The target is the head-tail connector protein from Secundilactobacillus kimchicus.

Target sequence: MSETSLDDLKVSLRIDGTNSDDMLTRFIETAESFIKNAINSTDDVSDFVAQDKVKPLFETAVIALASVYYEYRSAVSPYSANVVNLSVNAIIGQLRGLYDTYSERGGFCEKS

Starting nanobody, numbered sequentially along the chain: EVQLVESGGGLVQAGGSLRLSCVASGITIENHWMAWYRQPPGNERDWVATILGDYIDYADSVKGRFTVSRDNAKNTLYLQMNSLEPEDTATYYCWDLNNGIWGQGTLVTVSS

Folding the sequences together gives this model.
Amino acid sequence: MSETSLDDLKVSLRIDGTNSDDMLTRFIETAESFIKNAINSTDDVSDFVAQDKVKPLFETAVIALASVYYEYRSAVSPYSANVVNLSVNAIIGQLRGLYDTYSERGGFCEKS
Amino acid sequence: EVQLVESGGGLVQAGGSLRLSCVASGITIENHWMAWYRQPPGNERDWVATILGDYIDYADSVKGRFTVSRDNAKNTLYLQMNSLEPEDTATYYCWDLNNGIWGQGTLVTVSS
């Protein structure tokens, strides 16, 4: 779990103070787990998502998904959740493409 | 094929208990945002409970009476309903936010 990710999420949601920090941390951790599994269901992708080329995109997806969890944590109506799934899924698609290249070549090519 | 299948509904007298099950197939729900909703006759679907990892929350009307849990080995979500009241009569639905899918529902009827 990243302190930077928690601060970024709080900025995105316009949350002041620390009352929600435990809950938001759980949302971030679960979002990270979901996205890592969506990239590849069997591989440990931790080294991949830590790459400088990948990390900003991964963190964007995590913040977007955790924001959905926050907004819907006690939602009365489930119908408003559909819009956010499009952007998260698009980012996951990009991550999968990057991972296919990464895993096939044993990493990102610095220079041949 | 991805689907959620609820079961365990039936007729029960007030004060009784039921345990509902939601079996997921075609997806793994371990790190998904899962929820129970219910639709009383002639009304809209109301939120009942949410589980995301170790985060659990309940609607005020069911707190202390209902318990949500998950068995990851069986890929199954549960709702234990105790101290049932006639107002709990509804079709109960399982929902996966991450995939945007519902089960078909299971009817619970609580007689006085």

All structures and binding outcomes here are a model's predictions, and none comes from a laboratory measurement.

## Round 1: N31F

N31, in the binder's CDR1, lies against S33 and F34 on a target helix and hydrogen-bonds to the backbone of S33. With N31F the nanobody scores above the starting sequence, and this becomes the working design.

F31 gives up the hydrogen bond, keeps contact with S33 and F34, and reaches the target's N37 as well. Covering the hydrophobic F34 with a nonpolar side chain is probably worth more than the lost bond, for which water would compete.

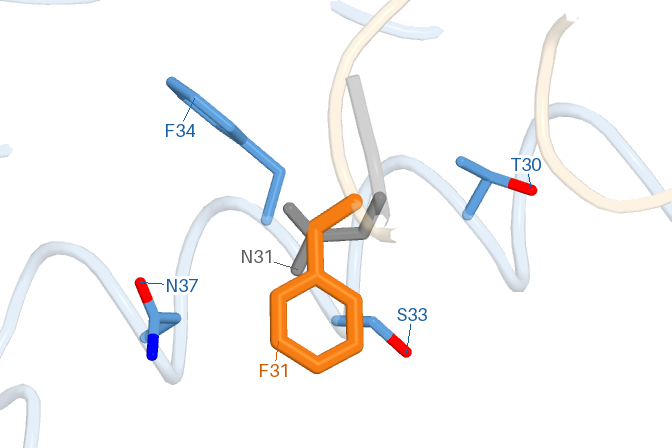
N31F beside target T30, S33, F34 and N37, with the old side chain gray, the new one orange and target residues blue. Dashes in these pictures mark polar contacts in a single prediction; the text follows the consensus of the predictions, so the two can differ.

## Round 2: T28P

The binder's T28, also in CDR1, only grazes the target's N37. T28P scores about level with the working design and is not kept.

P28 has no consistent contact with the target. Elsewhere, the binder's L97 picks up target A81, while F31 loses target N37. Position 28 seems too peripheral for proline's rigidity to matter much.

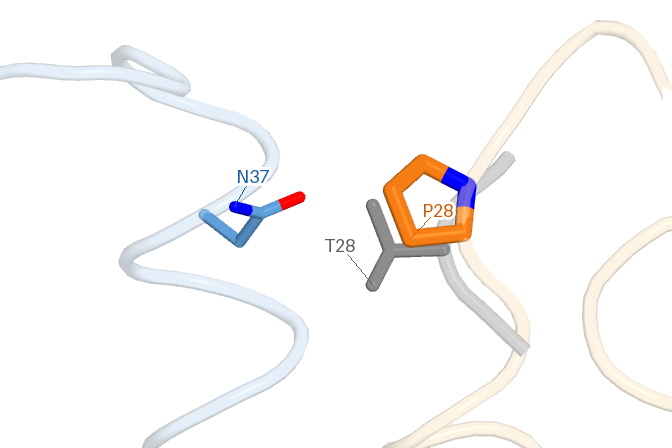
T28P shown with target N37.

## Round 3: L52G

L52, in CDR2, sits against the target's F27, T30 and Y69, all on helices. L52G scores far below the working design.

The model can no longer place the nanobody with confidence, so there are no new contacts to read. Glycine removes the whole side chain and loosens the backbone, which likely leaves this aromatic patch uncovered.

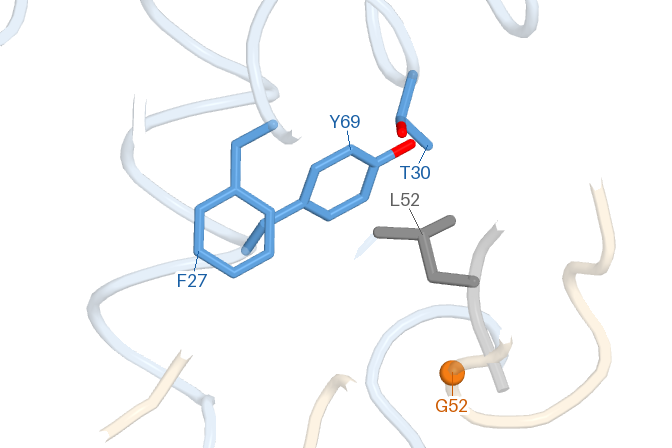
L52G shown with target F27, T30 and Y69.

## Round 4: N98D

In CDR3, N98 rests on the target's F34 and hydrogen-bonds to its Y69. The N98D variant is much less likely to bind, by the model.

No reliable binding arrangement emerges. Aspartate is nearly the same shape as asparagine, but it is charged and its side chain cannot donate a hydrogen bond. The cost of shielding that charge from water beside aromatic rings is a plausible explanation.

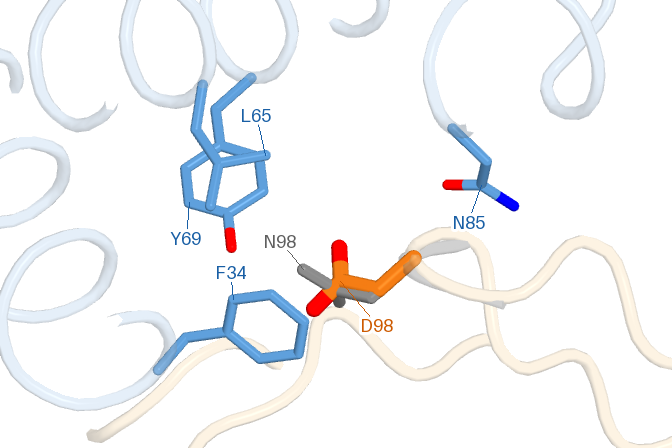
N98D laid onto the earlier design's pose, with target F34, L65, Y69 and N85.

## Round 5: L52T

This substitution puts threonine in place of the leucine that covers target F27, T30 and Y69. By the score, L52T is far inferior to the working design.

As with glycine, the docking is uncertain. Threonine is shorter and more polar than leucine, so it probably cannot fill the same hydrophobic space. L52 stays.

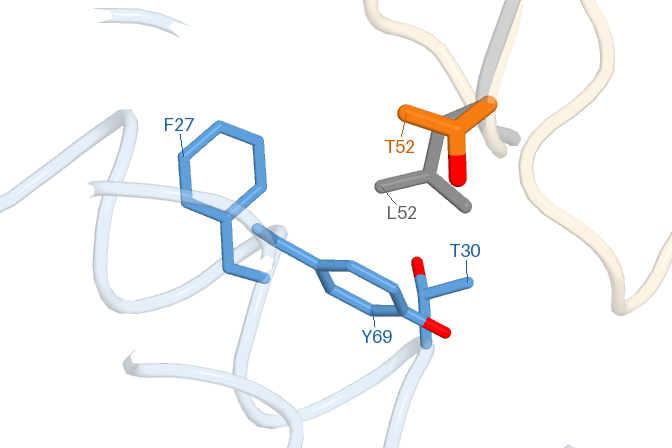
L52T laid onto the earlier design's pose, with target F27, T30 and Y69.

## Round 6: F31I

The binder's F31 touches target S33, F34 and N37. F31I is expected to bind about as well as the working design, which keeps its phenylalanine.

I31 meets the same target residues. This suggests that the gain in round 1 comes from nonpolar bulk and does not require an aromatic ring.

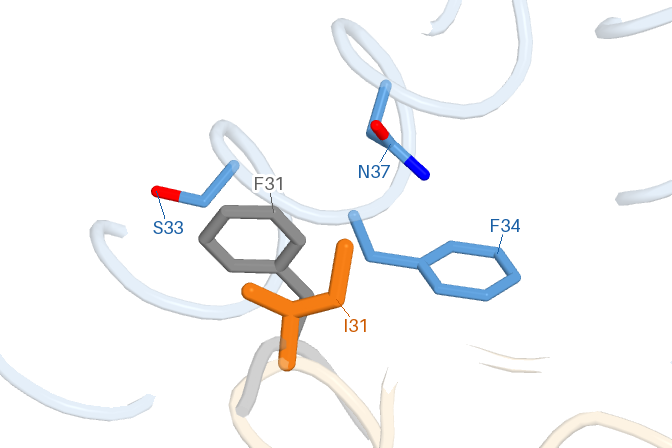
F31I shown with target S33, F34 and N37.

## Round 7: F31Q

F31Q puts a polar amide where the phenyl ring meets target S33, F34 and N37. The variant is expected to be a weaker binder than the working design.

Q31 touches N37 and hydrogen-bonds to it, but lets go of S33 and F34. As with the original asparagine, a hydrogen bond here appears to be worth less than hydrophobic cover for the helix.

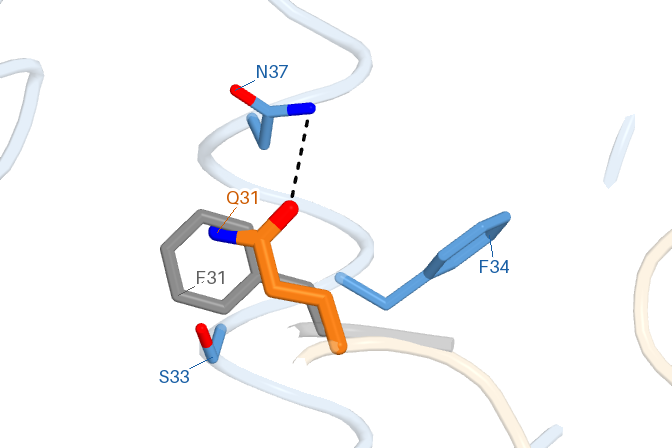
F31Q shown with target S33, F34 and N37.

## Round 8: L52Y

L52Y swaps the leucine facing target F27, T30 and Y69 for an aromatic residue. It scores far below the working design.

The model finds no placement it trusts. Tyrosine is longer and stiffer than leucine and ends in a hydroxyl, so it may crowd the site or push a polar group into it. Position 52 seems to have an upper size limit as well as a lower one.

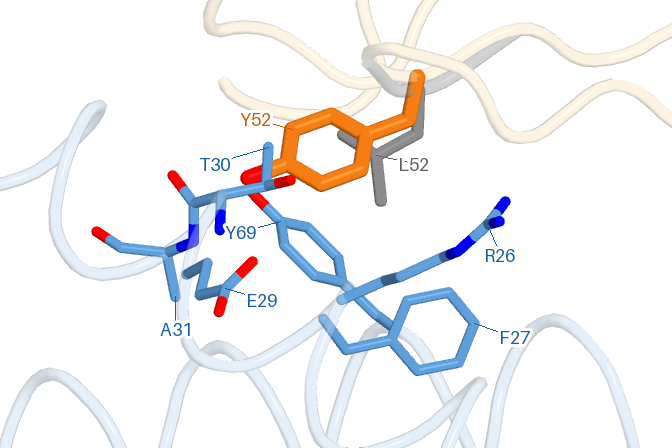
L52Y laid onto the earlier design's pose, with target residues including F27, T30 and Y69.

## Round 9: D57E

The binder's D57, in CDR2, makes only glancing contact with R73 in a target loop. D57E is inferior by the score and is dropped.

The longer E57 lies against R73 and forms a salt bridge with it, but the nanobody shifts on the target. The backbone of binder F31 gains a hydrogen bond to target Y69, and binder W33 gains one to the Y69 backbone. Meanwhile, binder H32 and N98 both come off target F34, and N98 loses its hydrogen bond to Y69. The new bonds apparently do not repay the loosened grip around F34.

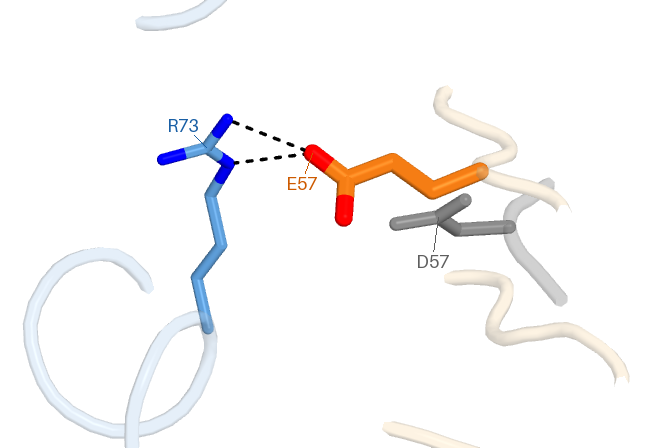
D57E shown with target R73.

## Round 10: G100L

G100, in CDR3, just brushes the target's helical A81 and N82. With G100L the score is essentially unchanged, so glycine remains for now.

L100 settles against A81. The binder's W33 also gains target V68 and its D57 hydrogen-bonds to target S74, while L97 loses target Y72. There is evidently room for a side chain here, but the gains and losses may cancel.

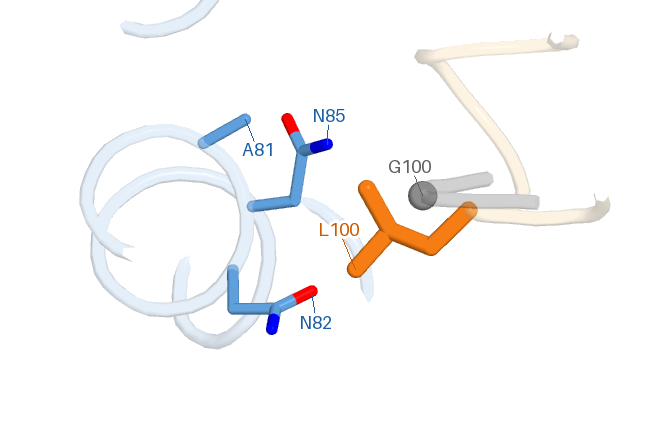
G100L shown with target A81, N82 and N85.

## Round 11: L52W

L52W places the largest side chain where leucine contacts target F27, T30 and Y69. By the model, this nanobody is far less likely to bind than the working design.

Its position on the target is again unresolved. The indole is probably too bulky for the space, in line with the tyrosine result.

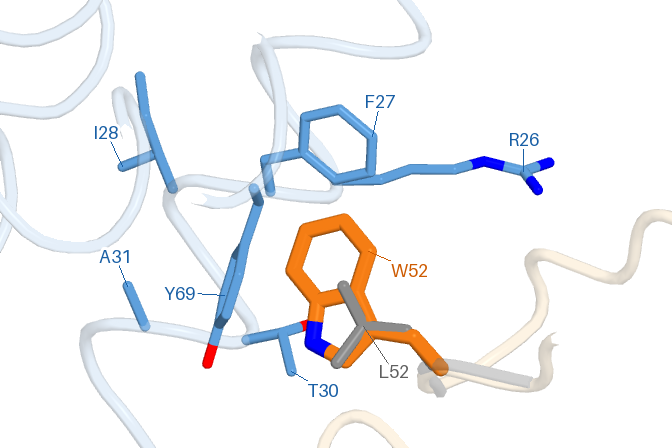
L52W laid onto the earlier design's pose, with target residues including F27, T30 and Y69.

## Round 12: L52F

Here phenylalanine replaces the leucine lying on target F27, T30 and Y69. L52F scores below the working design, though by less than the earlier substitutions at this position.

F52 holds on to T30 and Y69 but loses F27. Being wholly nonpolar and smaller than tyrosine or tryptophan may let it stay docked, yet its flat ring seems a poorer match than leucine's branched tip. L52 is retained.

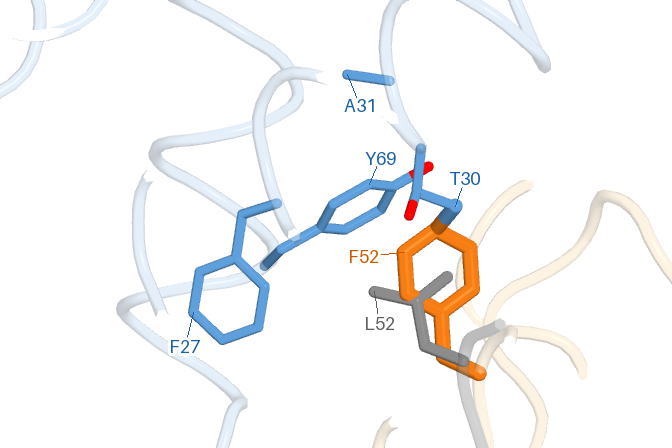
L52F shown with target F27, T30, A31 and Y69.

## Round 13: F31P

F31P exchanges the ring that touches target S33, F34 and N37 for proline. The model expects a weaker binder, so F31 stays.

P31 still meets S33 and F34 but falls short of N37. Proline is nonpolar, but it offers less reach than phenylalanine or isoleucine and constrains the CDR1 backbone. Either could account for the drop.

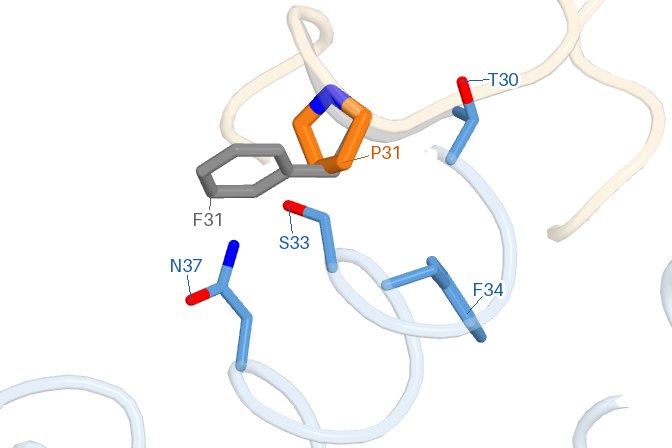
F31P shown with target T30, S33, F34 and N37.

## Round 14: G100N

G100N adds a small amide at the CDR3 glycine that skims target A81 and N82. The variant is superior by the score and becomes the working design, now carrying N31F and G100N.

N100 rests on A81, and the nanobody changes its seating. Binder W33 gains target V76 and V84, and the framework residue Y37 hydrogen-bonds to the backbone of V76, while L97 loses target Y72. Leucine also reached A81 without any benefit, so that contact alone does not explain the gain. Asparagine may suit this partly polar edge better, or the new seating may be what helps.

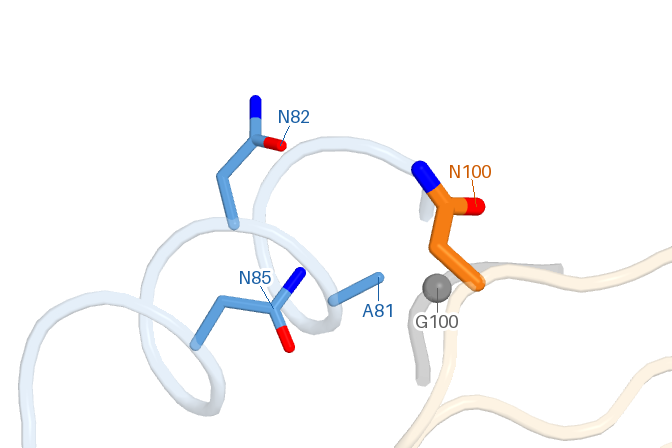
G100N shown with target A81, N82 and N85.

## Round 15: H32R

The binder's H32, in CDR1, leans on the target's F34. H32R is expected to be a much weaker binder than the working design.

R32 still touches F34, and binder W33 gains target V68, so the contacts do not explain the fall. One possibility is that a long, charged side chain sits poorly beside this hydrophobic patch.

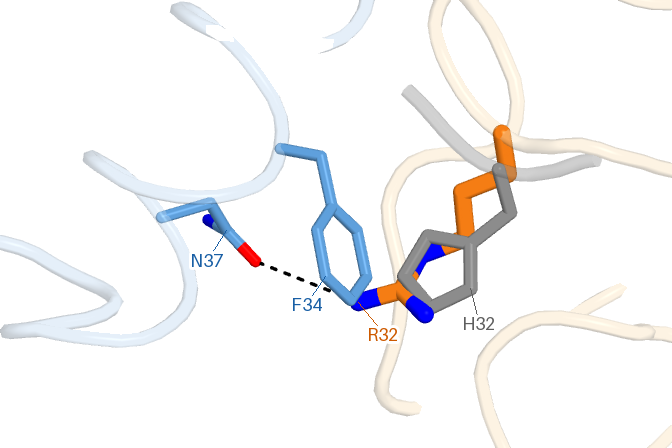
H32R shown with target F34 and N37.

## Round 16: G53D

G53 follows L52 in CDR2 and has only a faint contact with the target's T30. With G53D, the score falls far below that of the working design.

The model cannot settle on a bound arrangement. Glycine allows tight turns and close approach, so a side chain here may distort the loop or crowd the target helix. Another negative charge next to the binder's D54 could add to the cost.

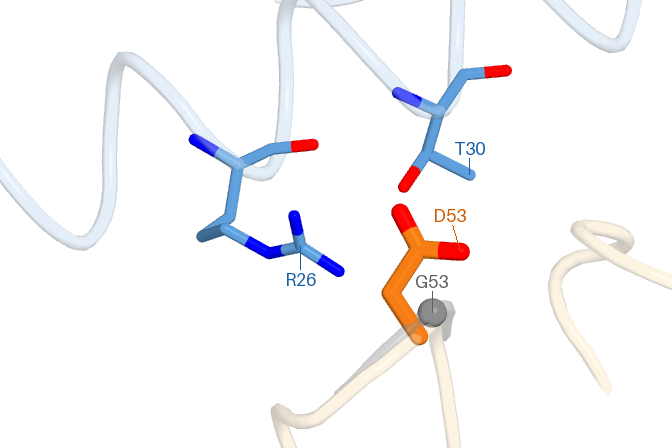
G53D laid onto the earlier design's pose, with target R26 and T30.

## Round 17: A35F

A35, at the end of the binder's CDR1, is at the very edge of contact with V76 in the target loop. By the score, A35F is far inferior to the working design.

F35 finds no lasting partner on the target. Binder W33 loses target V84, and Y55 in CDR2 comes away from target M23 and F27. The ring probably disturbs neighboring binder residues, and the effect spreads across the interface.

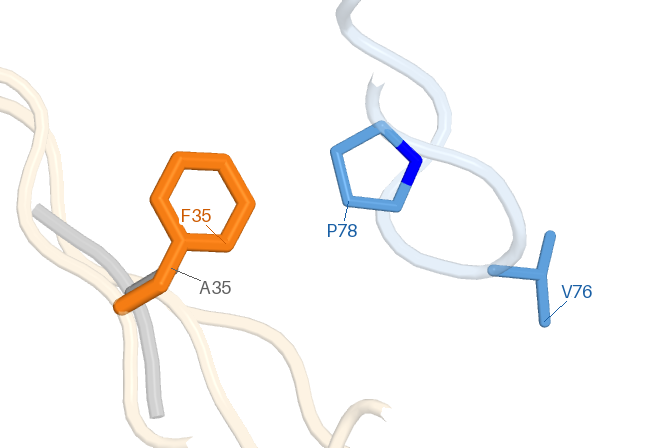
A35F shown with target V76 and P78.

## Round 18: G53Y

G53Y puts a large aromatic residue at the glycine that grazes target T30. This variant is less likely to bind, by the model, although the penalty is smaller than for aspartate.

Y53 still only skims T30, so its bulk buys no real contact. Both results fit a loop that prefers glycine, with aspartate perhaps paying extra for its charge. G53 is kept.

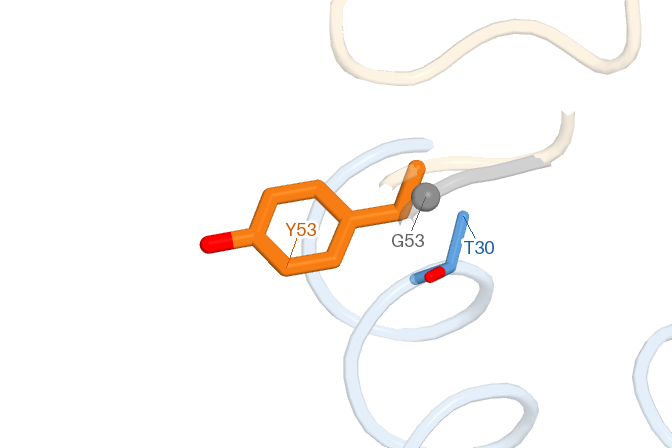
G53Y shown with target T30.

## Round 19: W33L

In the working design, W33 of CDR1 spreads across the target's Y69, Y72, V76 and V84. W33L scores above that design and is carried forward.

L33 keeps Y69 and Y72 and gives up the valines. Binder F31 now reaches target T30 and hydrogen-bonds to Y69 through its backbone, and binder T50 hydrogen-bonds to the backbone of target R73. In exchange, binder Y55 loses a hydrogen bond to target S74, W95 loses target S77, and L97 loses target V76. The smaller side chain may let CDR1 and CDR2 sit more snugly, even though it touches less of the target itself.

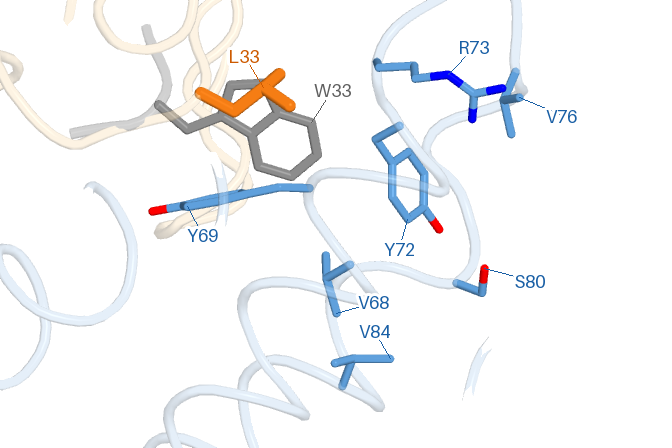
W33L shown with target residues including Y69, Y72, V76 and V84.

## The resulting design

The best design overall combines N31F, W33L and G100N. It scores far above the starting nanobody, and the model is confident in its interface.

Final sequence: EVQLVESGGGLVQAGGSLRLSCVASGITIEFHLMAWYRQPPGNERDWVATILGDYIDYADSVKGRFTVSRDNAKNTLYLQMNSLEPEDTATYYCWDLNNNIWGQGTLVTVSS

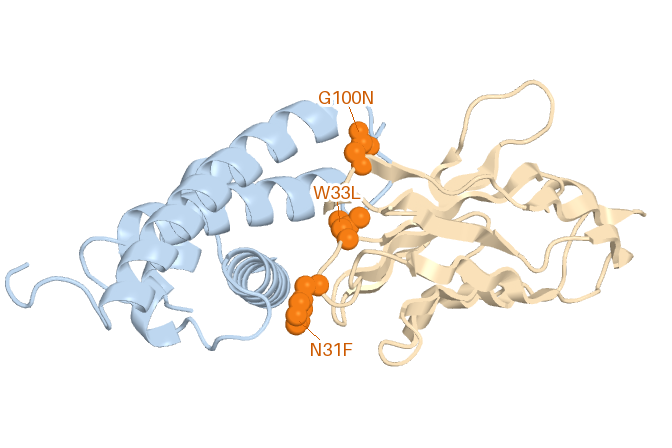
The final complex, with the target pale blue, the binder pale orange and the side chains that differ from the start as orange spheres.

## What this target wants

The predictions favor well-fitted hydrophobic side chains over the target's helical face around F27, F34, Y69 and Y72. Binder position 52 is the most demanding of those explored: leucine covers F27, T30 and Y69, and every smaller or larger replacement scores lower. Position 31 does best with phenylalanine or isoleucine against S33 and F34. At position 33, leucine is preferred to tryptophan on Y69 and Y72. Binder H32 and N98 also flank target F34, with N98 hydrogen-bonding to Y69, and both are favored over the charged alternatives tried.

At the edge, asparagine is the preferred choice at binder position 100, and in the final model it hydrogen-bonds to target N82. Other modelled contacts go untested by substitution. Binder D54 forms a salt bridge with target R26, Y55 covers M23 and F27, and L97 lies on V68, Y69 and Y72. The binder's Y37, W47, T50, W95 and W102 hold the target loop from R73 to P78.

The predictions argue against arginine at binder position 32, aspartate at 98, amides or proline at 31, and added bulk at the small residues G53 and A35. They also caution against judging a substitution by the bonds it adds: E57's salt bridge and Q31's hydrogen bond both come with lost contact on target F34 and weaker predicted binding.